A nanobody against a bacterial HIT family hydrolase

The surface covered by the nanobody on its target, a bacterial HIT family hydrolase, consisted mostly of loops, with a few residues from strands and an N-terminal helix. All structures and outcomes here were computed rather than measured, so any effect on binding is at best a plausible prediction.

Target sequence: MTETHCVFCRIVAGEIPSTRVIEDARTLCFMDINPATPGHCLVIPKIHRENIYTMAEDECLDVMRTTKRVVDAIASTLKPEGLNLLQANGLHAWQTVFHFHIHVIPRYVNDPIKLPWIPRHGDAEEVRRNGERIRSFFG

Starting nanobody: EVQLVESGGGLVQAGGSLRLFCAASGFTLSFYLTAWLRQAPGKRREWVALIAIDGDLRYADSVKDRFTISRDNAKNTVSLQMNSLKPEDTAIYFCARFGIFGGQLWGQGTQVTVSS

Modelled complex:
């Protein structure tokens, strides 16, 4: 094994302590120990997958099902004013742990979270062309 | 102020070695993924080596087995040991850190020139 130090795999195995929220046979939700806001947690597949490209479709569905259950629980308990789901794939999308994970981030009025980008006016022709290129993949 | 500062670049003969350093101030490196990237004249910036938050190390195929990234948490620094240098390694080398909440931060870069 060339990769034995994945921190999330070790959490799944119980080798590293975590505050678990819920889990099923294939997924785990646990609290982020460096939370962005109160209630910030992570939903992961138990199997090691680095990013969305290496996930099977049914694995994505399993993780999203658990995510929905967690979101509903947060809404009923912590009652945040909003919520973000964030998932990153690759270095340049700022993925920092190479085990697929969805951040569940409750949002509160005046919390310190800032968006990482500034929206810009799009070139309508470029937008159209890019849409056509993506669509062509599906035939 | 939050910044990254690279050092250790210079001119070296092919087959030689250099060690680059990146010092972080105003934040803790171990909360972020840190990477070295490089940009040769007329080419796009490409990643070279990275160290993830959990310590996972990754290298571009072009430098694998020649370059080694390491992090010193006590000194809040990351370094890149570059061995068996080739003329195609000539580039400006950048230290960068990444995090979904902190975005990206880049140093100013340090020139590495490998003469044949």

Residues are numbered sequentially along each chain, without an antibody scheme. At the start, the binder's CDR1 and CDR2 loops covered target Leu91, Thr96 and Phe98, with framework Trp47 also against Leu91. CDR2 extended to target His5, Val7 and Glu50, while CDR3 met target Ala36, His40, Leu86, Trp94 and Ile105. Each variant carried swaps in the binder and was compared with its parent, the best design up to that point.

1. Swapping aspartate 56 to glutamate and arginine 58 to serine gave a variant that ranked lower. In the parent, Asp56 lay against target His5, and Arg58 formed a salt bridge with target Glu50 while resting on target Phe98. The variant could not be placed reliably, but serine lacks the charge and reach for arginine's role.

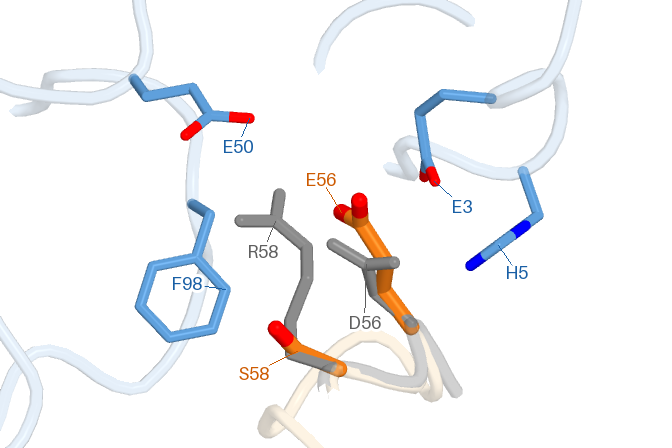
Aspartate 56 to glutamate and arginine 58 to serine, overlaid on the parent's pose, with old side chains gray, new ones orange and target Glu3, His5, Glu50 and Phe98 blue. Here and below, any dashes link polar atoms that lie close in one sampled model; only those that persist from model to model count as bonds in the text.

2. With leucine 33 to threonine, alanine 35 to phenylalanine and aspartate 56 to asparagine, the design ranked lower. Binder Leu33 had nestled among target Leu91, Thr96 and Phe98, whereas Ala35 had no lasting target contact. The new arrangement was uncertain; threonine may have underfilled this largely nonpolar patch, or phenylalanine crowded the binder itself.

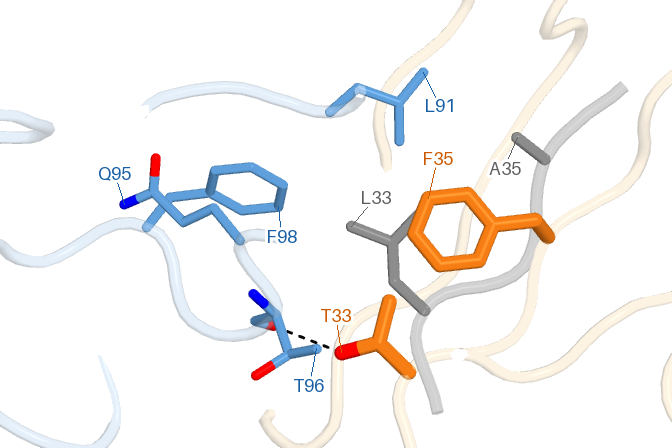
Leucine 33 to threonine and alanine 35 to phenylalanine, with target Leu91, Thr96 and Phe98.

3. The combination of leucine 33 to histidine, aspartate 54 to glutamate and phenylalanine 101 to asparagine ranked lower. Binder Asp54 had hydrogen-bonded to the backbone of target Val7, and Phe101 had lain against target Ala36, His40 and Ile105. No dependable complex emerged, perhaps because polar groups replaced hydrophobic ones at both 33 and 101.

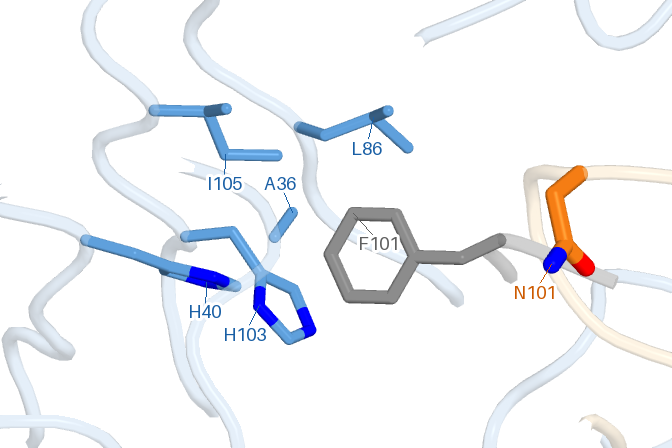
Phenylalanine 101 to asparagine beside target Ala36, His40 and Ile105.

4. Aspartate 56 to lysine, leucine 57 to glutamine and phenylalanine 101 to glutamine together ranked far lower. The first swap reversed a charge beside target His5, which binder Leu57 had only grazed, and the last removed a ring from beside target Ile105. Either might have been costly, though the new contacts were unresolved.

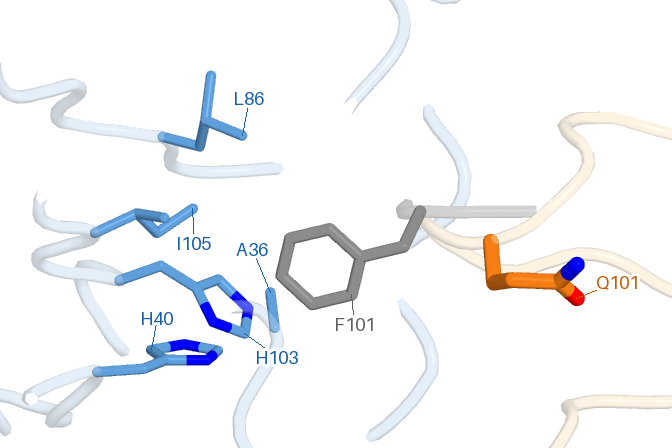
Phenylalanine 101 to glutamine, overlaid on the parent's pose, near target Ala36, His40 and Ile105.

5. A variant carrying leucine 33 to histidine, aspartate 56 to tyrosine and phenylalanine 101 to leucine ranked lower. Its position on the target was doubtful. Leucine preserved the nonpolar character of the side chain that had met target Ile105, so that alone seemed insufficient when the residues facing target Leu91 and His5 also changed.

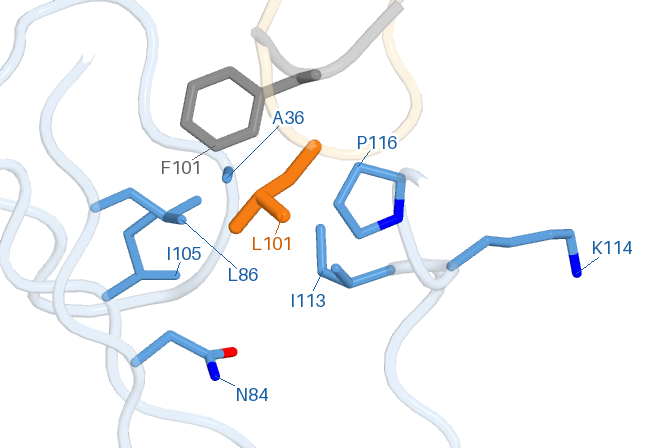
Phenylalanine 101 to leucine among target Ala36, Leu86, Ile105 and Ile113.

6. Changing aspartate 56 to tyrosine, glycine 99 to alanine and glycine 103 to tyrosine lowered the ranking. Both glycines had brushed target Trp94, and no trustworthy contacts were obtained for their replacements. Added side chains may have restricted the shape of CDR3, or tyrosine may have fitted poorly beside target His5.

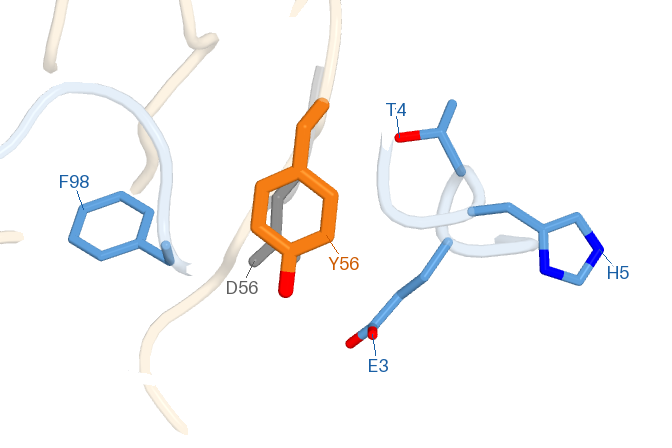
Aspartate 56 to tyrosine near target Glu3, Thr4, His5 and Phe98.

7. Pairing leucine 33 to phenylalanine with arginine 58 to lysine ranked far lower. Both original residues had touched target Phe98, and the variant found no convincing fit. The ring may have been too bulky at 33, while lysine, although still positive, may not have reproduced arginine's geometry against target Glu50.

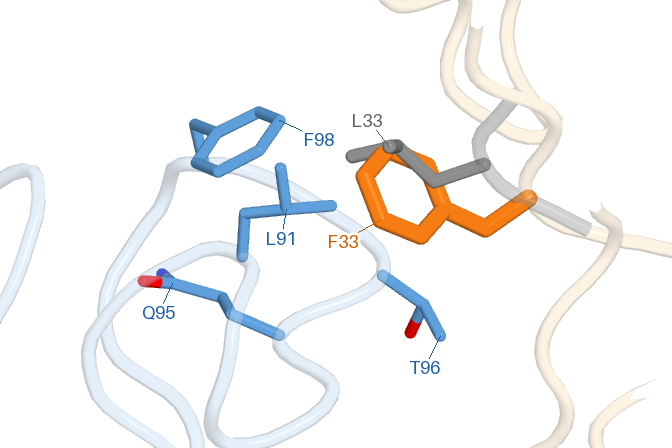
Leucine 33 to phenylalanine beside target Leu91, Gln95, Thr96 and Phe98.

8. With aspartate 56 to glutamate, glycine 99 to serine and isoleucine 100 to glutamate, the design ranked higher and became the parent. Binder Ile100 had rested on target Leu86. Glu100 instead lay against target Ala88, Trp94, Gln95 and His103, and hydrogen-bonded to target His101, His103 and both the backbone and side chain of Thr96. A carboxylate suits such a cluster of donors, making this a plausible source of the gain, though it was not tested alone. Binder Glu56 stayed against target His5 without the earlier backbone hydrogen bond, and Ser99 remained marginal to the interface.

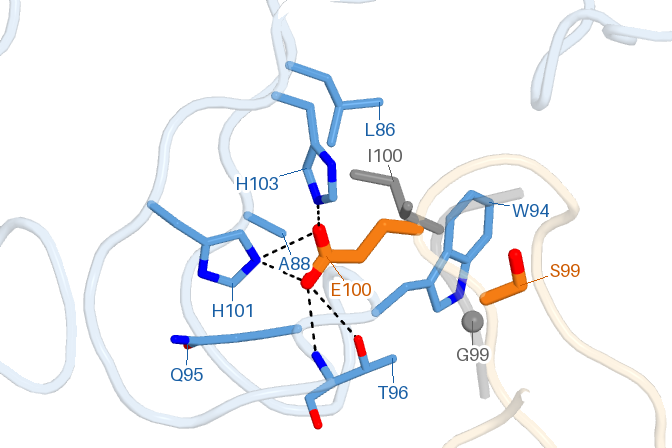
Isoleucine 100 to glutamate and glycine 99 to serine, with target Leu86, Trp94, Thr96, His101 and His103.

9. Leucine 33 to phenylalanine, combined with glycine 55 to threonine, ranked far lower than the new parent. The complex was poorly defined. Crowding against target Leu91, Thr96 and Phe98 was again a possible cause, although binder Gly55, which made no consistent target contact, may have helped CDR2 to turn.

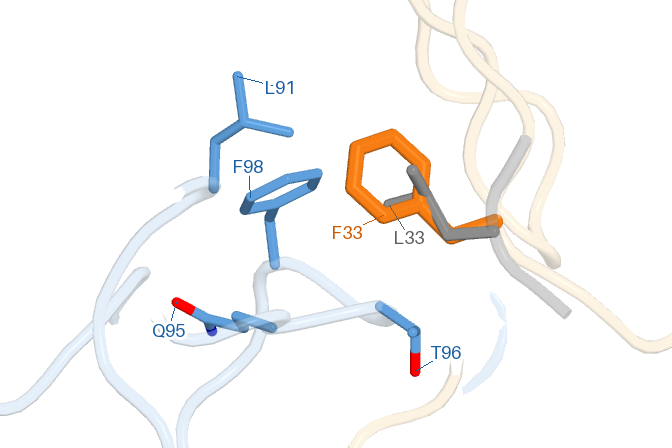
Leucine 33 to phenylalanine facing target Leu91, Thr96 and Phe98.

10. Swapping phenylalanine 31 to leucine and aspartate 54 to valine sent the ranking far lower. In the parent, Phe31 touched target Asn34, and Asp54 bonded to the backbone of target Val7. Valine's side chain cannot accept a hydrogen bond, which may partly explain why the variant had no clear placement.

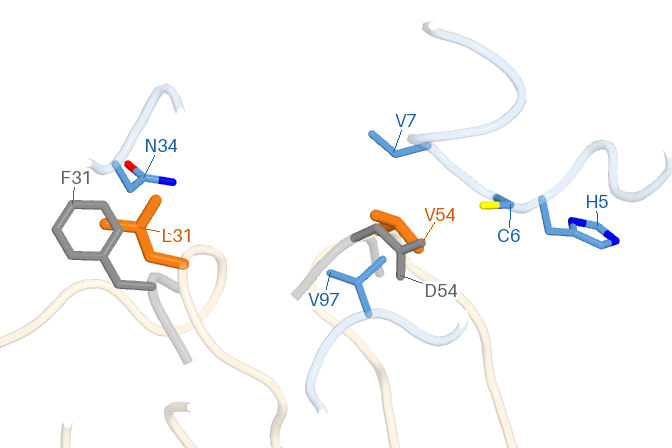
Aspartate 54 to valine and phenylalanine 31 to leucine, with target Cys6, Val7 and Asn34.

11. The variant with arginine 58 to leucine and phenylalanine 98 to isoleucine ranked far lower. It gave up both the charge that paired with target Glu50 and the binder ring that lay against target Leu91 and Trp94. Its own contacts were uncertain, and either loss could have been responsible.

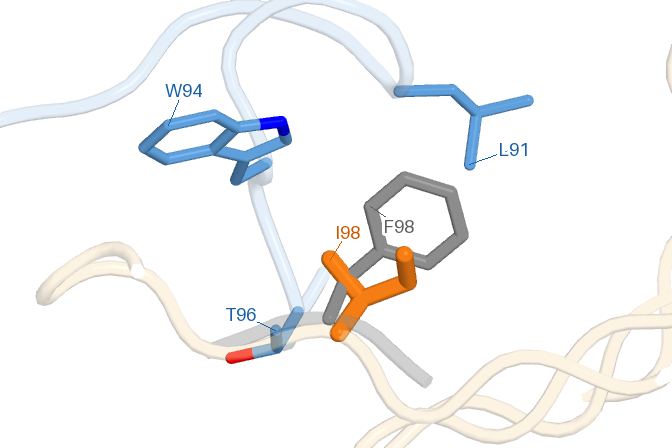
Binder phenylalanine 98 to isoleucine beside target Leu91, Trp94 and Thr96.

12. Leucine 57 to isoleucine and arginine 58 to threonine together ranked far lower. No reliable arrangement was predicted. Because the swap at 57 was conservative and that residue had no persistent target contact, losing the hold of binder Arg58 on target Glu50 and Phe98 was the likelier cause.

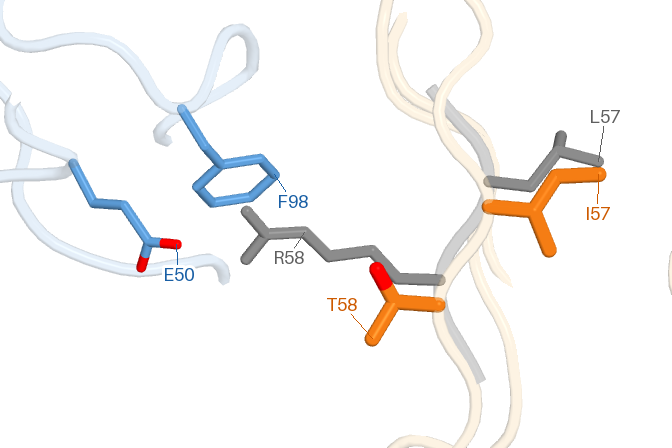
Arginine 58 to threonine and leucine 57 to isoleucine, with target Glu50 and Phe98.

13. After isoleucine 53 to alanine and glycine 103 to arginine, the design ranked lower. Binder Ile53 had leaned on target Thr96, their backbones joined by a hydrogen bond. Alanine could in principle keep that bond but offers less surface, and arginine added bulk and charge where glycine had skimmed target Trp94. The modelled complex was too uncertain to distinguish these effects.

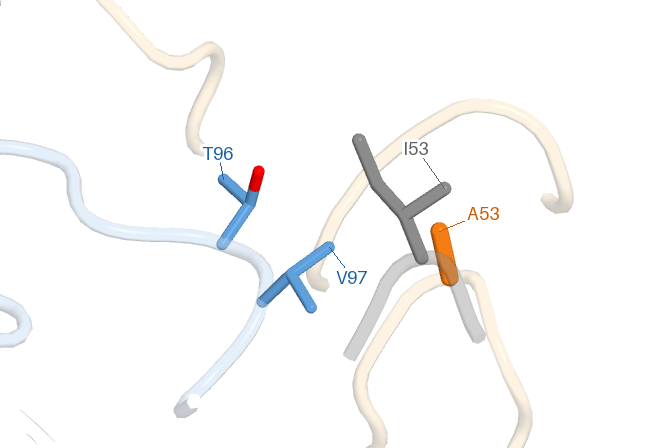
Isoleucine 53 to alanine next to target Thr96 and Val97.

14. A variant combining leucine 33 to glutamate, aspartate 54 to tyrosine and serine 99 to lysine ranked far lower. It could not be positioned with confidence. A charge facing target Leu91 and Phe98 would probably be costly to bury, and the other swaps removed the carboxylate at target Val7 and added a long side chain near target Trp94.

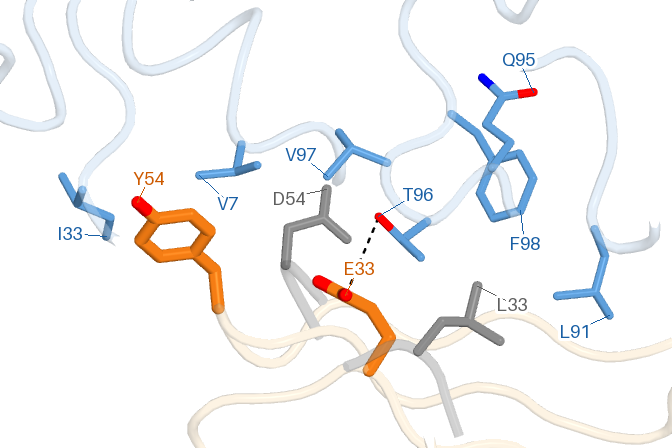
Leucine 33 to glutamate and aspartate 54 to tyrosine, with target Val7, Leu91, Thr96 and Phe98.

15. Changing glutamate 100 to leucine and glutamine 104 to glutamate left the ranking about level, and the parent was retained. Binder Leu100 exchanged the hydrogen-bond network for packing against target Leu86 and His103, while Glu104 kept the bond to target Trp94. Binder Phe31 and Leu50 lost touch with target Asn34 and Leu91, respectively. Either nonpolar packing served about as well at 100, or Glu104 offset a loss.

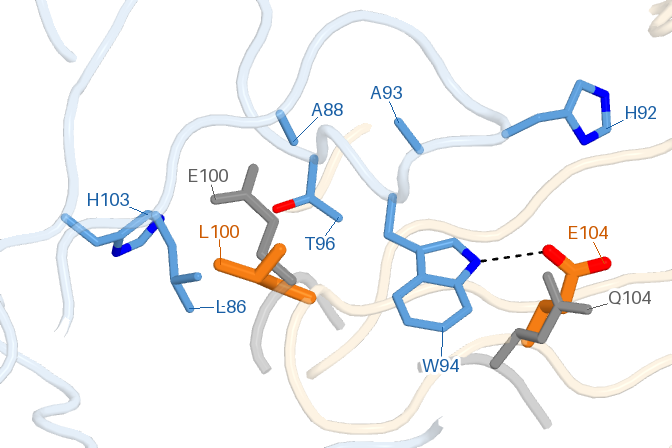
Glutamate 100 to leucine and glutamine 104 to glutamate, with target Leu86, Trp94, Thr96 and His103.

16. Isoleucine 53 to leucine with glutamine 104 to glutamate ranked higher, and both swaps were carried forward. Binder Leu53 preserved the backbone bond and packing with target Thr96 and also reached target Val97, suggesting that its different branching suited this loop. Glu104 now only grazed target Trp94, and binder Phe31, Glu56 and Glu100 lost their packing with target Asn34, His5 and Trp94, respectively. The contacts therefore explained the gain only in part.

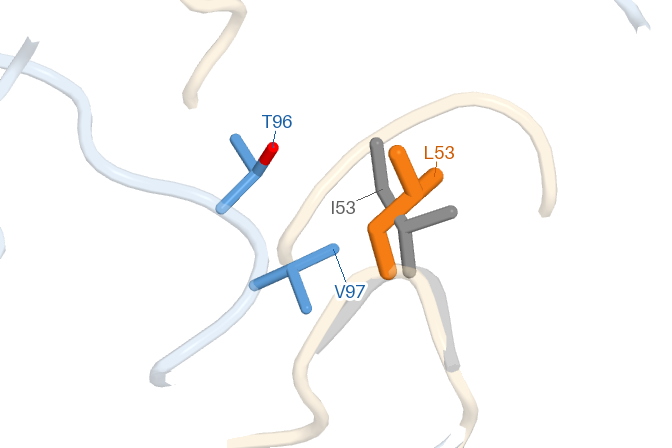
Isoleucine 53 to leucine next to target Thr96 and Val97.

17. Swapping phenylalanine 101 to isoleucine and glycine 102 to alanine produced a higher-ranking variant, which became the parent. Binder Phe101 had by then been touching target His40, Leu86, His103 and Ile105, of which Ile101 kept only Ile105. Ala102 made glancing contact with target Pro116. These contacts did not account for the improvement; a smaller side chain or a stiffer loop may have eased the fit.

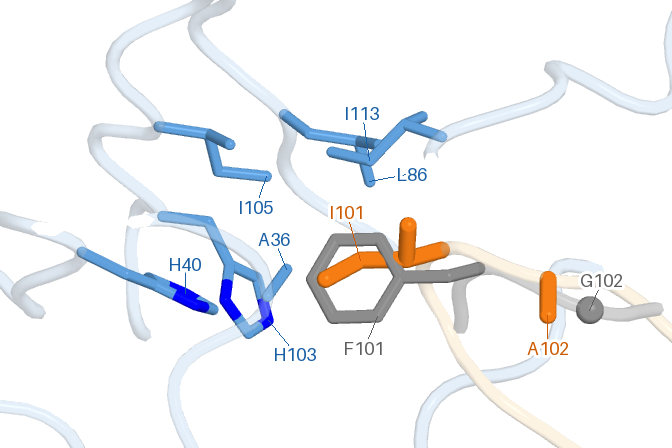
Phenylalanine 101 to isoleucine and glycine 102 to alanine, with target His40, Leu86, His103 and Ile105.

18. With leucine 33 to phenylalanine and glutamate 56 to serine, the design ranked far lower. Binder Phe33 kept leucine's partners and added target Gln95, and Ile101 gained target Ile113. However, Ser56 no longer held target His5, binder Ala52 left target Phe98, binder Phe98 left target Leu91, and the backbone bond between Leu53 and target Thr96 disappeared. The larger ring may have wedged its neighbours away, although the serine could have contributed.

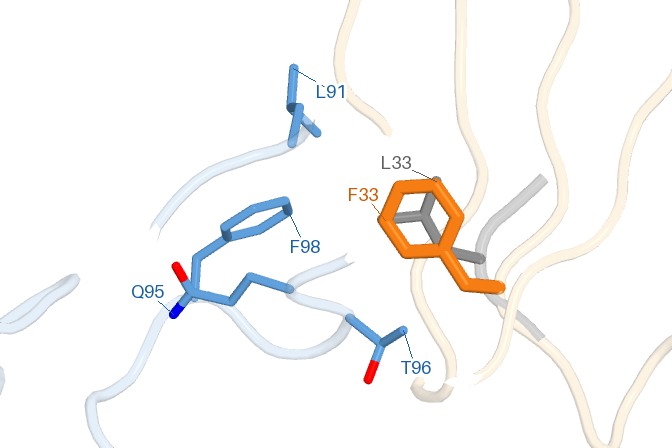
Leucine 33 to phenylalanine among target Leu91, Gln95, Thr96 and Phe98.

The best design was variant 17, which ranked far higher than the start and had a confidently predicted interface. It carried Leu53, Glu56, Ser99, Glu100, Ile101, Ala102 and Glu104 in place of the starting residues.

Final nanobody: EVQLVESGGGLVQAGGSLRLFCAASGFTLSFYLTAWLRQAPGKRREWVALIALDGELRYADSVKDRFTISRDNAKNTVSLQMNSLKPEDTAIYFCARFSEIAGELWGQGTQVTVSS

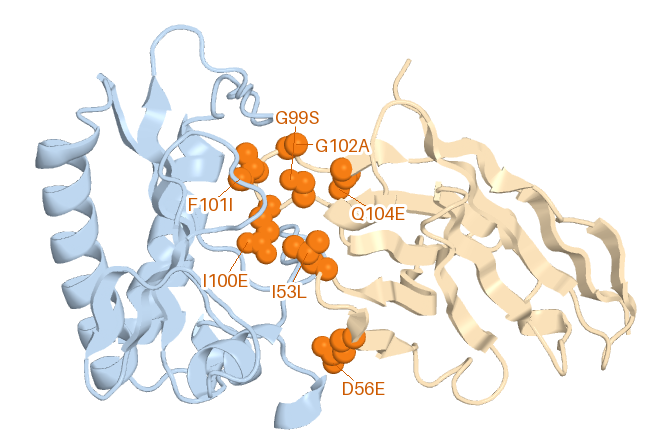
The final complex, with the target pale blue, the binder pale orange and side chains differing from the start as orange spheres.

The predictions favored a binder that covered target Leu91, Thr96 and Phe98 with closely fitted hydrophobic residues: Leu33, supported by Trp47, Leu50, Ala52 and its own Phe98. In CDR2 they favored leucine at 53 along target Thr96 and Val97, aspartate at 54 for the backbone of target Val7, and arginine at 58 for target Glu50, with either acidic residue at 56. In CDR3, the preferred combination placed glutamate at 100 among target Thr96, His101 and His103, isoleucine at 101 against target Ile105, and a hydrogen-bonding residue at 104 beside target Trp94, although leucine at 100 was tolerated alongside Glu104.

The swaps to avoid appeared to be aromatic or polar residues at 33, polar ones at 101, and replacements of Asp54 or Arg58. Every variant carrying one ranked lower, but since no swap was made alone, these preferences remained inferences about predicted binding.